Scientist: The target is a chromosome segregation ATPase from Burkholderiales, with this sequence: MDHQSVKQSLDRLRAALESGAPLDDQLKSDLAALDADIHRLIDGQPPQAETGLVERARELSLRFAERHPTVALVLRELGTLLEGIGA

The starting nanobody, numbered sequentially along its chain, is: EVQLVESGGGVVQPGRSLRLSCAASGFTISSYEMHWVRQAPGKGLEWIGNINSRGSTNYNPSLKSLVTISRDDSTNTLYLQMNSLRAEDTAIYYCAREGDYDGDYYGGDEVSVYWGKGTLVTVSS

The two are predicted to dock like this:
């Protein structure tokens, strides 16, 4: 499994969030939940939510696209990486 | 193998101009959407802009008057022109390739985004 690429992408996600405008509470919550479930996957634990990680990452990227283009770019990266490892 | 190598960084004086290059190998640059992104010391990743496969550009509104993105299909190279450089433009500059918008709609690539290693620009008097 190539968890290293996922970890690098998560690091980029955090960096992208540091440069953007403030997020609304729902976006923050949804992103935190996704981040937590990706970390659970890396640690070999079941995700808390049952909805697939790939779909969640790609859906969030659409919500970020207009005002946070770097976040959206990195979420699309995450979606493809997660799909590649069978998530 | 897809690779992106940025170059042209270095130490420059405020007010000067600088052009960065991103040499692409393993793919045809005009078939993909290409981005420039930077990270200043102690800051997050800031999107600069992109150029799509049709050559249309879009820019971060805060940087629009200072930067120009272009590419040279004959050399497979992406460019970032920066003018009137300021100390706040000190950053590592990355190019990135995003997804195949005009190719097979099945996303067969292992990674939808490829990142270069970055080139450091230091604006210092």
């Amino acid at each position: 499994m190539d968890h290293q690429s996922v970890k690098q992408s998560l690091d980029r996600l955090r960096a992208a969030l540091e440069s953007g405008a403030p997020l609304d509470d729902q976006l923050k919550s949804d992103l935190a939940a996704l981040d937590a479930d990706i970390h659970r996957l890396i640690d070999g634990q079941p995700p808390q939510a049952e909805t697939g990680l790939v779909e969640r990452a790609r859906e969030l990227s659409l919500r970020f696209a207009e005002r946070h283009p770097t976040v959206a770019l990195v979420l699309r990266e995450l979606g493809t990486l997660l799909e590649g490892i069978g998530a | 193998e897809v690779q992106l190598v940025e170059s042209g960084g270095g130490v420059v004086q405020p007010g000067r101009s600088l052009r960065l290059s991103c040499a692409a190998s393993g793919f045809t640059i005009s078939s993909y959407e290409m981005h420039w992104v930077r990270q200043a010391p102690g800051k997050g990743l800031e999107w600069i802009g992109n150029i799509n496969s049709r050559g249309s550009t879009n820019y971060n509104p805060s940087l629009k008057s200072l930067v120009t993105i272009s590419r040279d299909d004959s050399t497979n190279t992406l460019y970032l022109q920066m003018n009137s450089l300021r100390a706040e433009d000190t950053a590592i500059y990355y190019c990135a390739r995003e997804g195949d918008y005009d190719g097979d709609y099945y996303g067969g690539d292992e990674v939808s985004v490829y990142w270069g290693k970055g080139t450091l620009v230091t604006v210092s008097s």

All structures and binding effects here are computed, not measured.

What happens with Tyr101Glu, in the binder's CDR3?

Colleague: Tyr101 has no steady contact with the target, and predicted binding is essentially unchanged. Glutamate finds no partner either, so the starting design remains the parent.

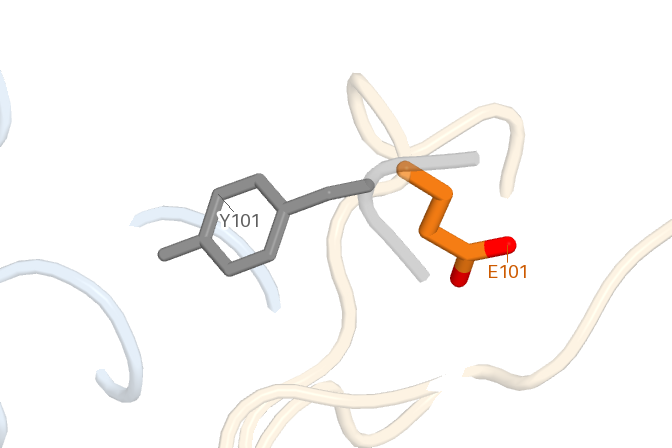
Tyr101Glu, with the old binder overlaid on the new pose, the old side chain gray and the new one orange; target residues, blue in close-ups, are too distant to appear. Here and below, any dashes link polar atoms that lie close in one sampled model; the text goes by what most predictions agree on, which may be fewer bonds.

Scientist: And Gly99Asp, in the same loop?

Colleague: Gly99 also lacks a steady contact, and the edit is predicted to be neutral. Asp99 forms a backbone hydrogen bond to the target's Arg76, which apparently adds little. The parent stays.

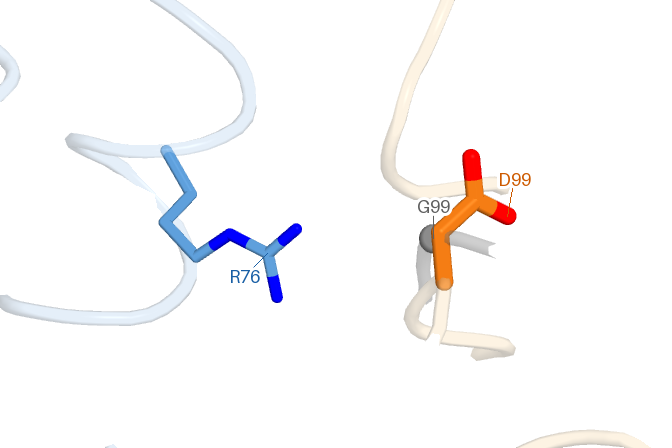
Gly99Asp beside the target's Arg76.

Scientist: What about Val113His, further along CDR3?

Colleague: Val113 rests against Leu73 and Glu77 on a target helix. Histidine brings a large predicted loss, and the binder can no longer be placed reliably. Its bigger, polar ring may not fit where valine sits, so valine stays.

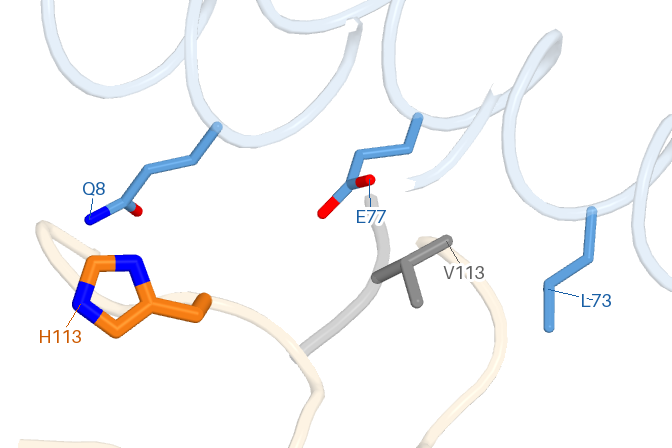
Val113His overlaid on the parent's pose, with the target's Gln8, Leu73 and Glu77.

Scientist: How does His35Asp fare, in CDR1?

Colleague: His35 lies against the target's Leu73. The edit is predicted to weaken binding and is dropped. Aspartate makes no steady contact, probably because a short, charged side chain is a poor partner for leucine, although the binder's Val113 picks up a contact with the target's Arg76.

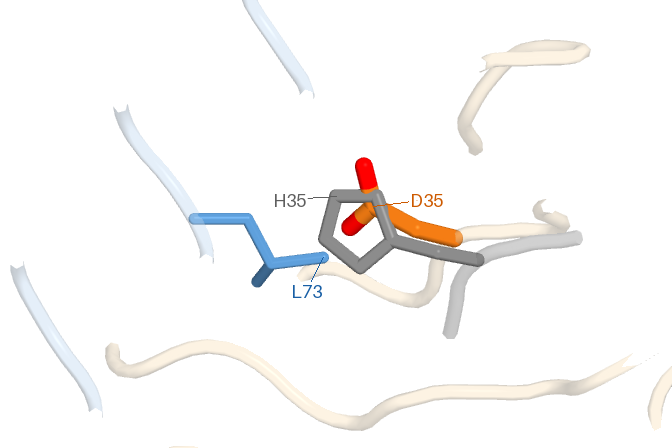
His35Asp near the target's Leu73.

Scientist: What does Ser112His + Val113Leu do?

Colleague: Ser112 touches and hydrogen bonds to the target's Thr80, while Val113 covers the target's Leu73 and Glu77. The pair is predicted to weaken binding greatly and is not kept. No dependable bound arrangement emerges. Both side chains grow, so crowding is plausible, but this design cannot separate their effects.

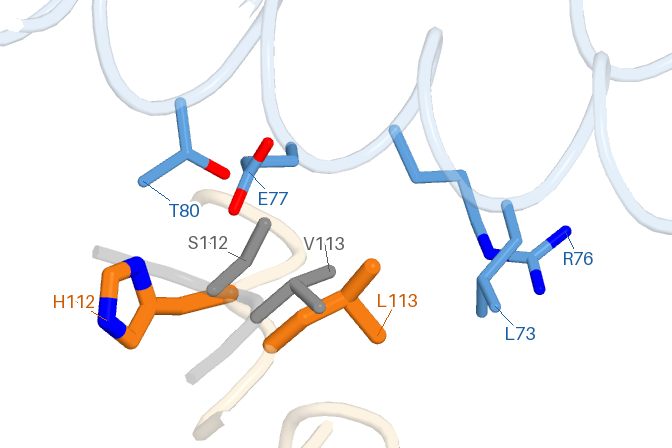
Ser112His + Val113Leu with the target's Leu73, Arg76, Glu77 and Thr80.

Scientist: And Val113Leu alone?

Colleague: This replaces only the valine against the target's Leu73 and Glu77. It too is a large predicted loss, with no trustworthy placement, so leucine is enough to disrupt the modelled complex. Both residues are hydrophobic, which suggests that valine's compact, beta-branched shape matters.

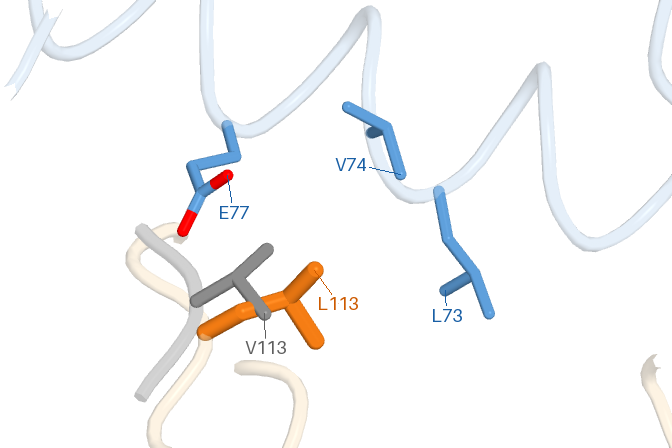
Val113Leu among the target's Leu73, Val74 and Glu77.

Scientist: What comes of Asp104Glu, in CDR3?

Colleague: Asp104 has no lasting contact with the target. Predicted binding holds level, and the parent is retained. The extra methylene group gives the acid more reach, but it still meets no steady partner.

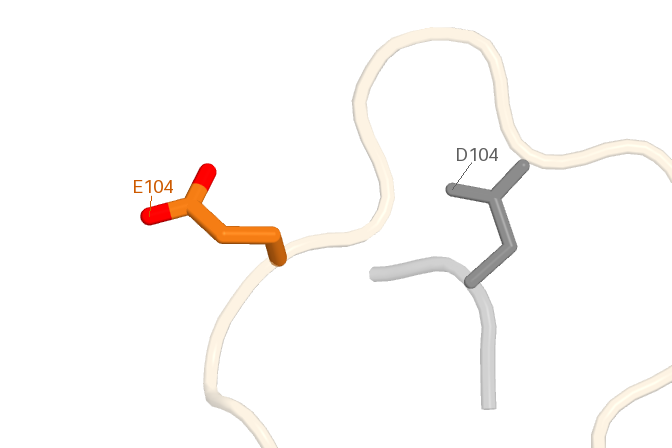
Asp104Glu, with the old binder overlaid on the new pose and no target residue near enough to draw.

Scientist: What about Glu98Arg, near the start of CDR3?

Colleague: Glu98 touches the target's Leu73 and forms a salt bridge with its Arg76. Reversing the charge makes no appreciable predicted difference, so glutamate stays. Arg98 lies against both residues, and the binder's Val113 also reaches Arg76. The added packing may offset the cost of putting two positive charges close together.

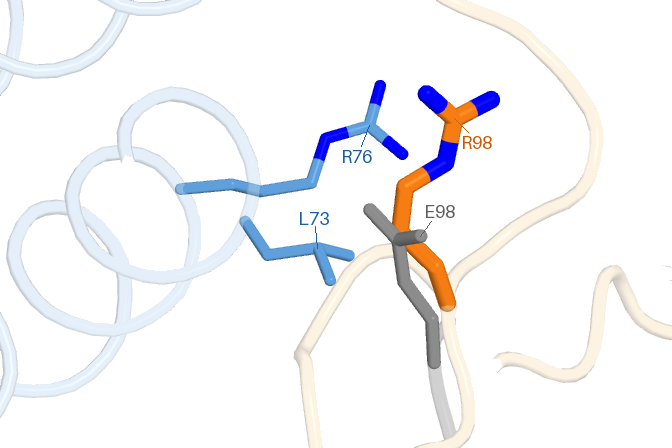
Glu98Arg with the target's Leu73 and Arg76.

Scientist: And Glu98Pro?

Colleague: The same glutamate, with its contacts to the target's Leu73 and Arg76, is replaced. This time the predicted loss is large, and the binder's position becomes uncertain. Proline removes the charge and restricts the backbone, which may distort the base of the loop. The edit is discarded.

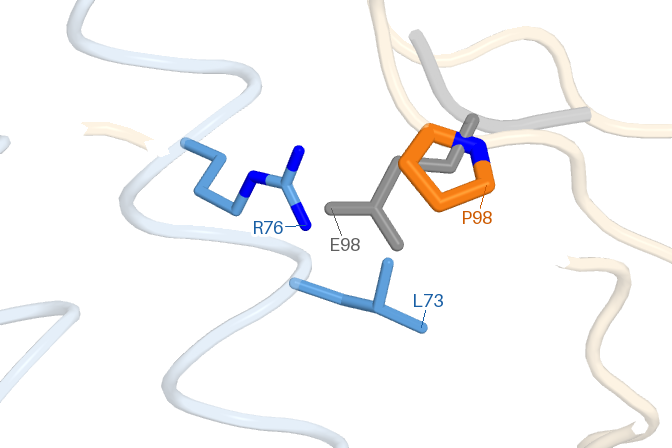
Glu98Pro beside the target's Leu73 and Arg76.

Scientist: How does Val111Pro turn out, in the same loop?

Colleague: Val111 only grazes the target's Thr80 and Leu81. Binding is predicted to stay about the same, leaving the parent in place. Proline still brushes Thr80, so this position seems peripheral and tolerant of a constrained backbone.

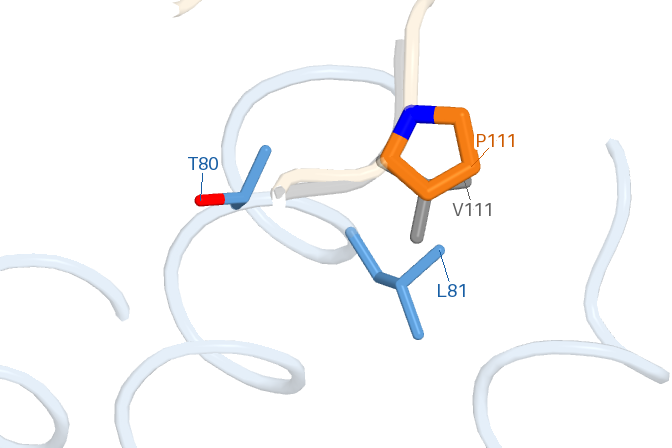
Val111Pro near the target's Thr80 and Leu81.

Scientist: What does Val113Glu give?

Colleague: In place of the valine touching the target's Leu73 and Glu77, glutamate is predicted to weaken binding sharply and is rejected. There is no reliable complex to inspect, but a longer, acidic side chain would plausibly suit neither the hydrophobic Leu73 nor the negative Glu77.

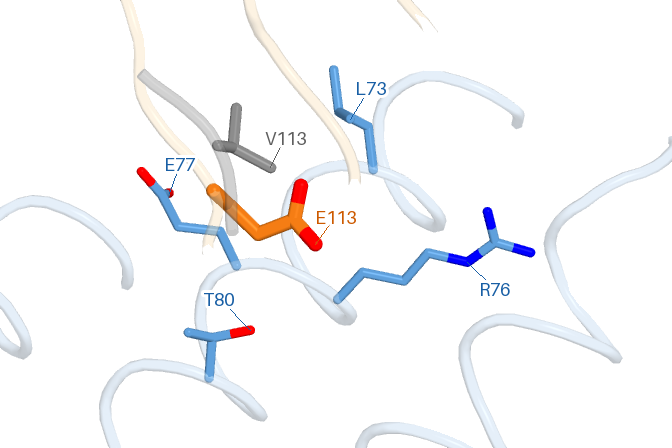
Val113Glu with the target's Leu73, Arg76, Glu77 and Thr80.

Scientist: And Glu98Leu?

Colleague: Glu98 contacts the target's Leu73 and pairs with its Arg76. Leucine gives a predicted loss, so it is not adopted. It touches both residues, and the binder's Val113 again reaches Arg76, but the salt bridge is gone. Since arginine is tolerated here, the cost may come from losing polarity as much as from losing that bridge.

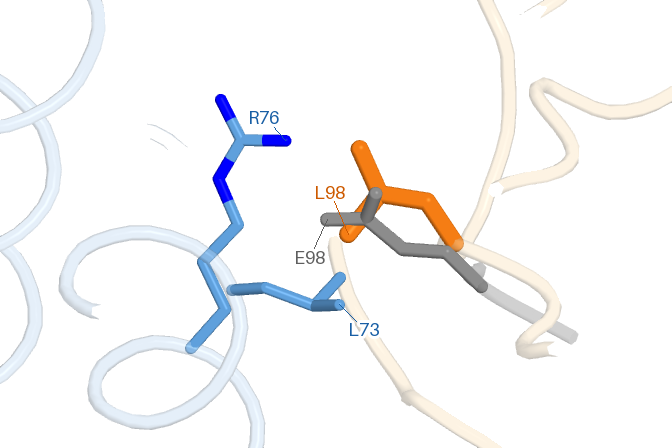
Glu98Leu alongside the target's Leu73 and Arg76.

Scientist: What happens with Ser112Lys + Val113Tyr?

Colleague: Serine hydrogen bonds to the target's Thr80, and valine sits on its Leu73 and Glu77. A large predicted loss follows, with no convincing bound position, and both edits are dropped. Tyrosine's bulk fits the trouble seen with other replacements of Val113, though lysine may contribute.

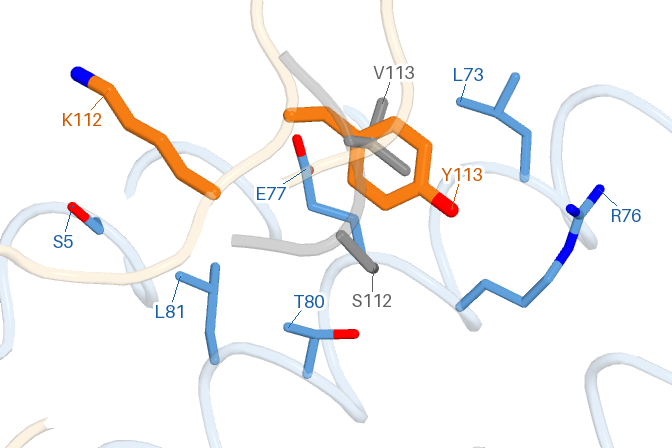
Ser112Lys + Val113Tyr with the target's Ser5, Leu73, Arg76, Glu77, Thr80 and Leu81.

Scientist: What about Glu98Asp?

Colleague: Glu98 has its contact with the target's Leu73 and its salt bridge to Arg76. Shortening it is predicted to strengthen binding, and this design becomes the parent. Asp98 keeps both interactions and also packs against Arg76, as does the binder's Val113, while the binder's Leu45 loses contact with the target's Ala16. The shorter acid may let the loop settle closer to the helix without giving up the charge pair.

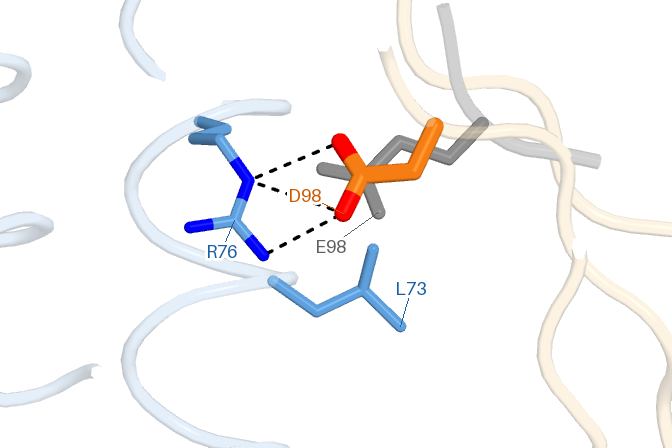
Glu98Asp with the target's Leu73 and Arg76.

Scientist: On that parent, what does Gly99Leu do?

Colleague: Gly99 has no side chain and no steady hold on the target. Leucine yields a predicted gain and joins Asp98 in the new parent. It lies across the target's Arg76 and Thr80, about a helical turn apart. Covering their nonpolar portions probably supplies something that aspartate, with only a backbone hydrogen bond, does not.

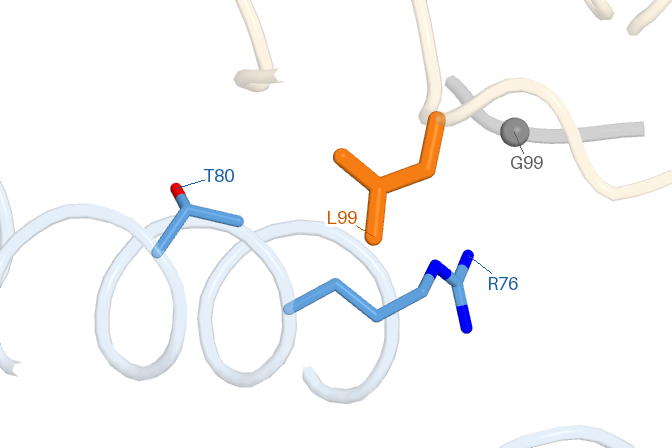
Gly99Leu beside the target's Arg76 and Thr80.

Scientist: How does Asp98Pro + Leu99His fare?

Colleague: Asp98 touches the target's Leu73 and pairs with its Arg76, while Leu99 covers Arg76 and Thr80. Replacing both is predicted to weaken binding greatly, so the parent stands. The binder has no well-defined placement. Proline is a likely cause, given the predicted loss from Glu98Pro, but histidine's share is unknown.

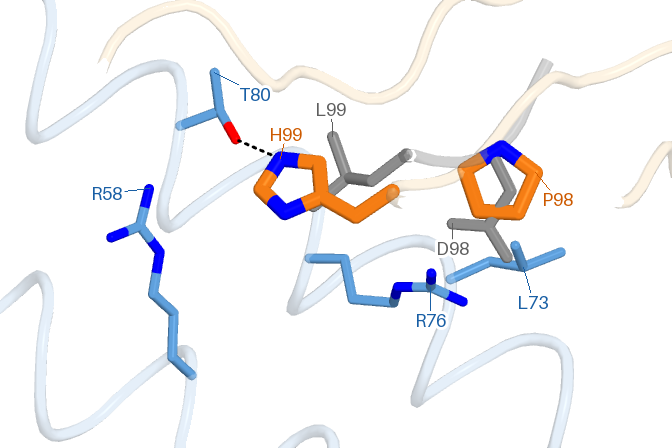
Asp98Pro + Leu99His with the target's Arg58, Leu73, Arg76 and Thr80.

Scientist: And Asp98Tyr?

Colleague: Asp98 supplies the salt bridge to the target's Arg76 and a contact with its Leu73. The result is a large predicted loss, and aspartate stays. Tyrosine touches both residues and hydrogen bonds to Arg76, and the binder's Ser112 gains a hydrogen bond to the Arg76 backbone. A bulky neutral ring seems a poor substitute for the short acid, though the contacts do not explain the size of the loss.

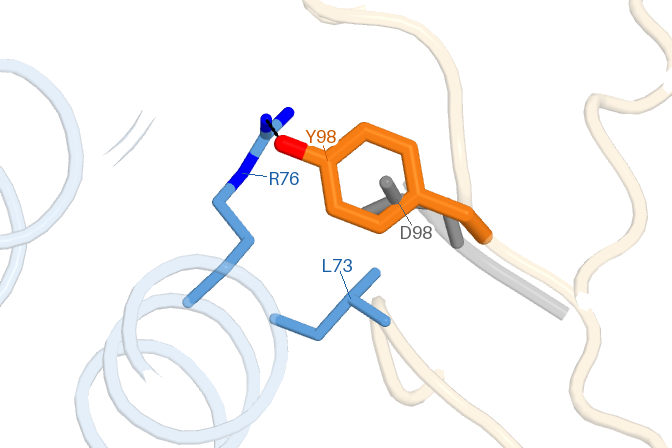
Asp98Tyr near the target's Leu73 and Arg76.

Scientist: What comes of His35Phe + Tyr101Glu?

Colleague: His35 touches the target's Leu73, and Tyr101 has no steady partner. Together the edits are predicted to strengthen binding, and both enter the parent. Phe35 spans the target's Pro69 and Leu73, while Glu101 remains unengaged. The binder's Val37 now contacts the target's Thr70, and its Leu45 no longer does. Phenylalanine plausibly suits this hydrophobic patch, and Tyr101Glu alone is neutral on the starting design, but without His35Phe on its own the gain belongs to the pair.

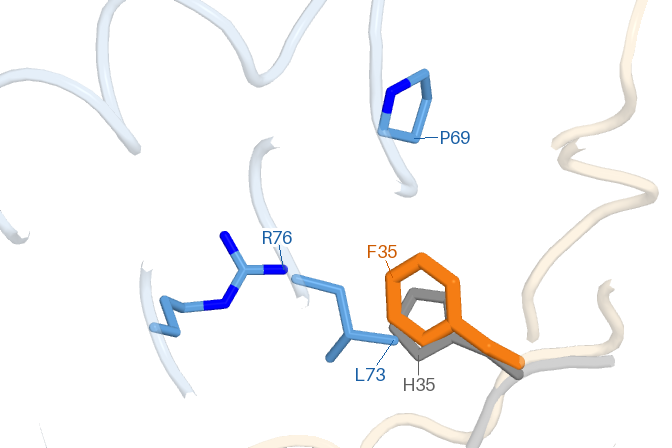
His35Phe with the target's Pro69, Leu73 and Arg76.

Scientist: What about Tyr105Glu, in CDR3?

Colleague: Tyr105 leans on the target's Arg58 and Arg76. Predicted binding is about the same, and tyrosine is retained. Glu105 makes no steady contact, so the contacts alone do not explain why the ring is dispensable.

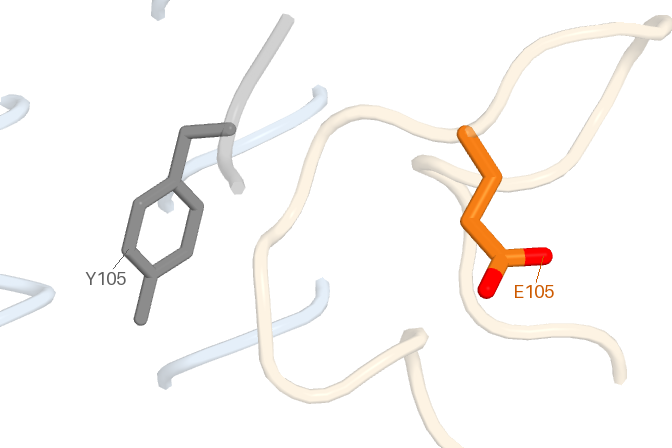
Tyr105Glu, with the old binder overlaid on the new pose and no target residue close enough to show.

Scientist: Which design is best overall?

Colleague: The one carrying His35Phe + Glu98Asp + Gly99Leu + Tyr101Glu. It shows a large predicted gain over the start and has a confidently modelled interface. Its sequence is: EVQLVESGGGVVQPGRSLRLSCAASGFTISSYEMFWVRQAPGKGLEWIGNINSRGSTNYNPSLKSLVTISRDDSTNTLYLQMNSLRAEDTAIYYCARDLDEDGDYYGGDEVSVYWGKGTLVTVSS

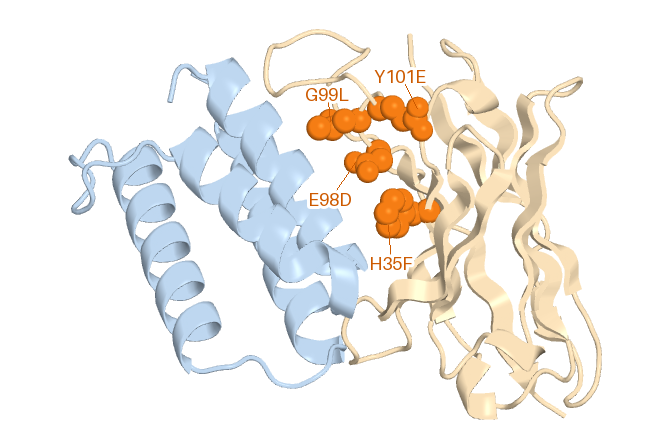
The whole final complex, with the target pale blue, the binder pale orange and side chains that differ from the start as orange spheres.

Scientist: So what does this target want from a binder?

Colleague: The predictions favor close packing along the target's helix from Pro69 to Glu83, especially around Leu73 and Arg76. On the binder, that means a short acid at 98 to pair with Arg76, a hydrophobic side chain such as leucine at 99 to cover Arg76 and Thr80, and a compact valine at 113 against Leu73, Arg76 and Glu77. A nonpolar ring at 35 probably helps over Pro69 and Leu73.

The binder's framework carries much of the remaining modelled interface, although no edit tests it. Val37 meets the target's Thr70, and Trp47 meets its Pro69. Leu45 sits against the target's Arg12, Ala15 and, in the final design, Ala16, with backbone hydrogen bonds to Ala15 and Ser19. Trp115 contacts the target's Arg12, Leu73 and Val74 and hydrogen bonds to Glu77.

The single edits at binder positions 101, 104, 105 and 111 make little predicted difference. The predictions disfavor larger side chains at 113, aspartate at 35, and proline, leucine or tyrosine at 98, even where the replacement adds contacts.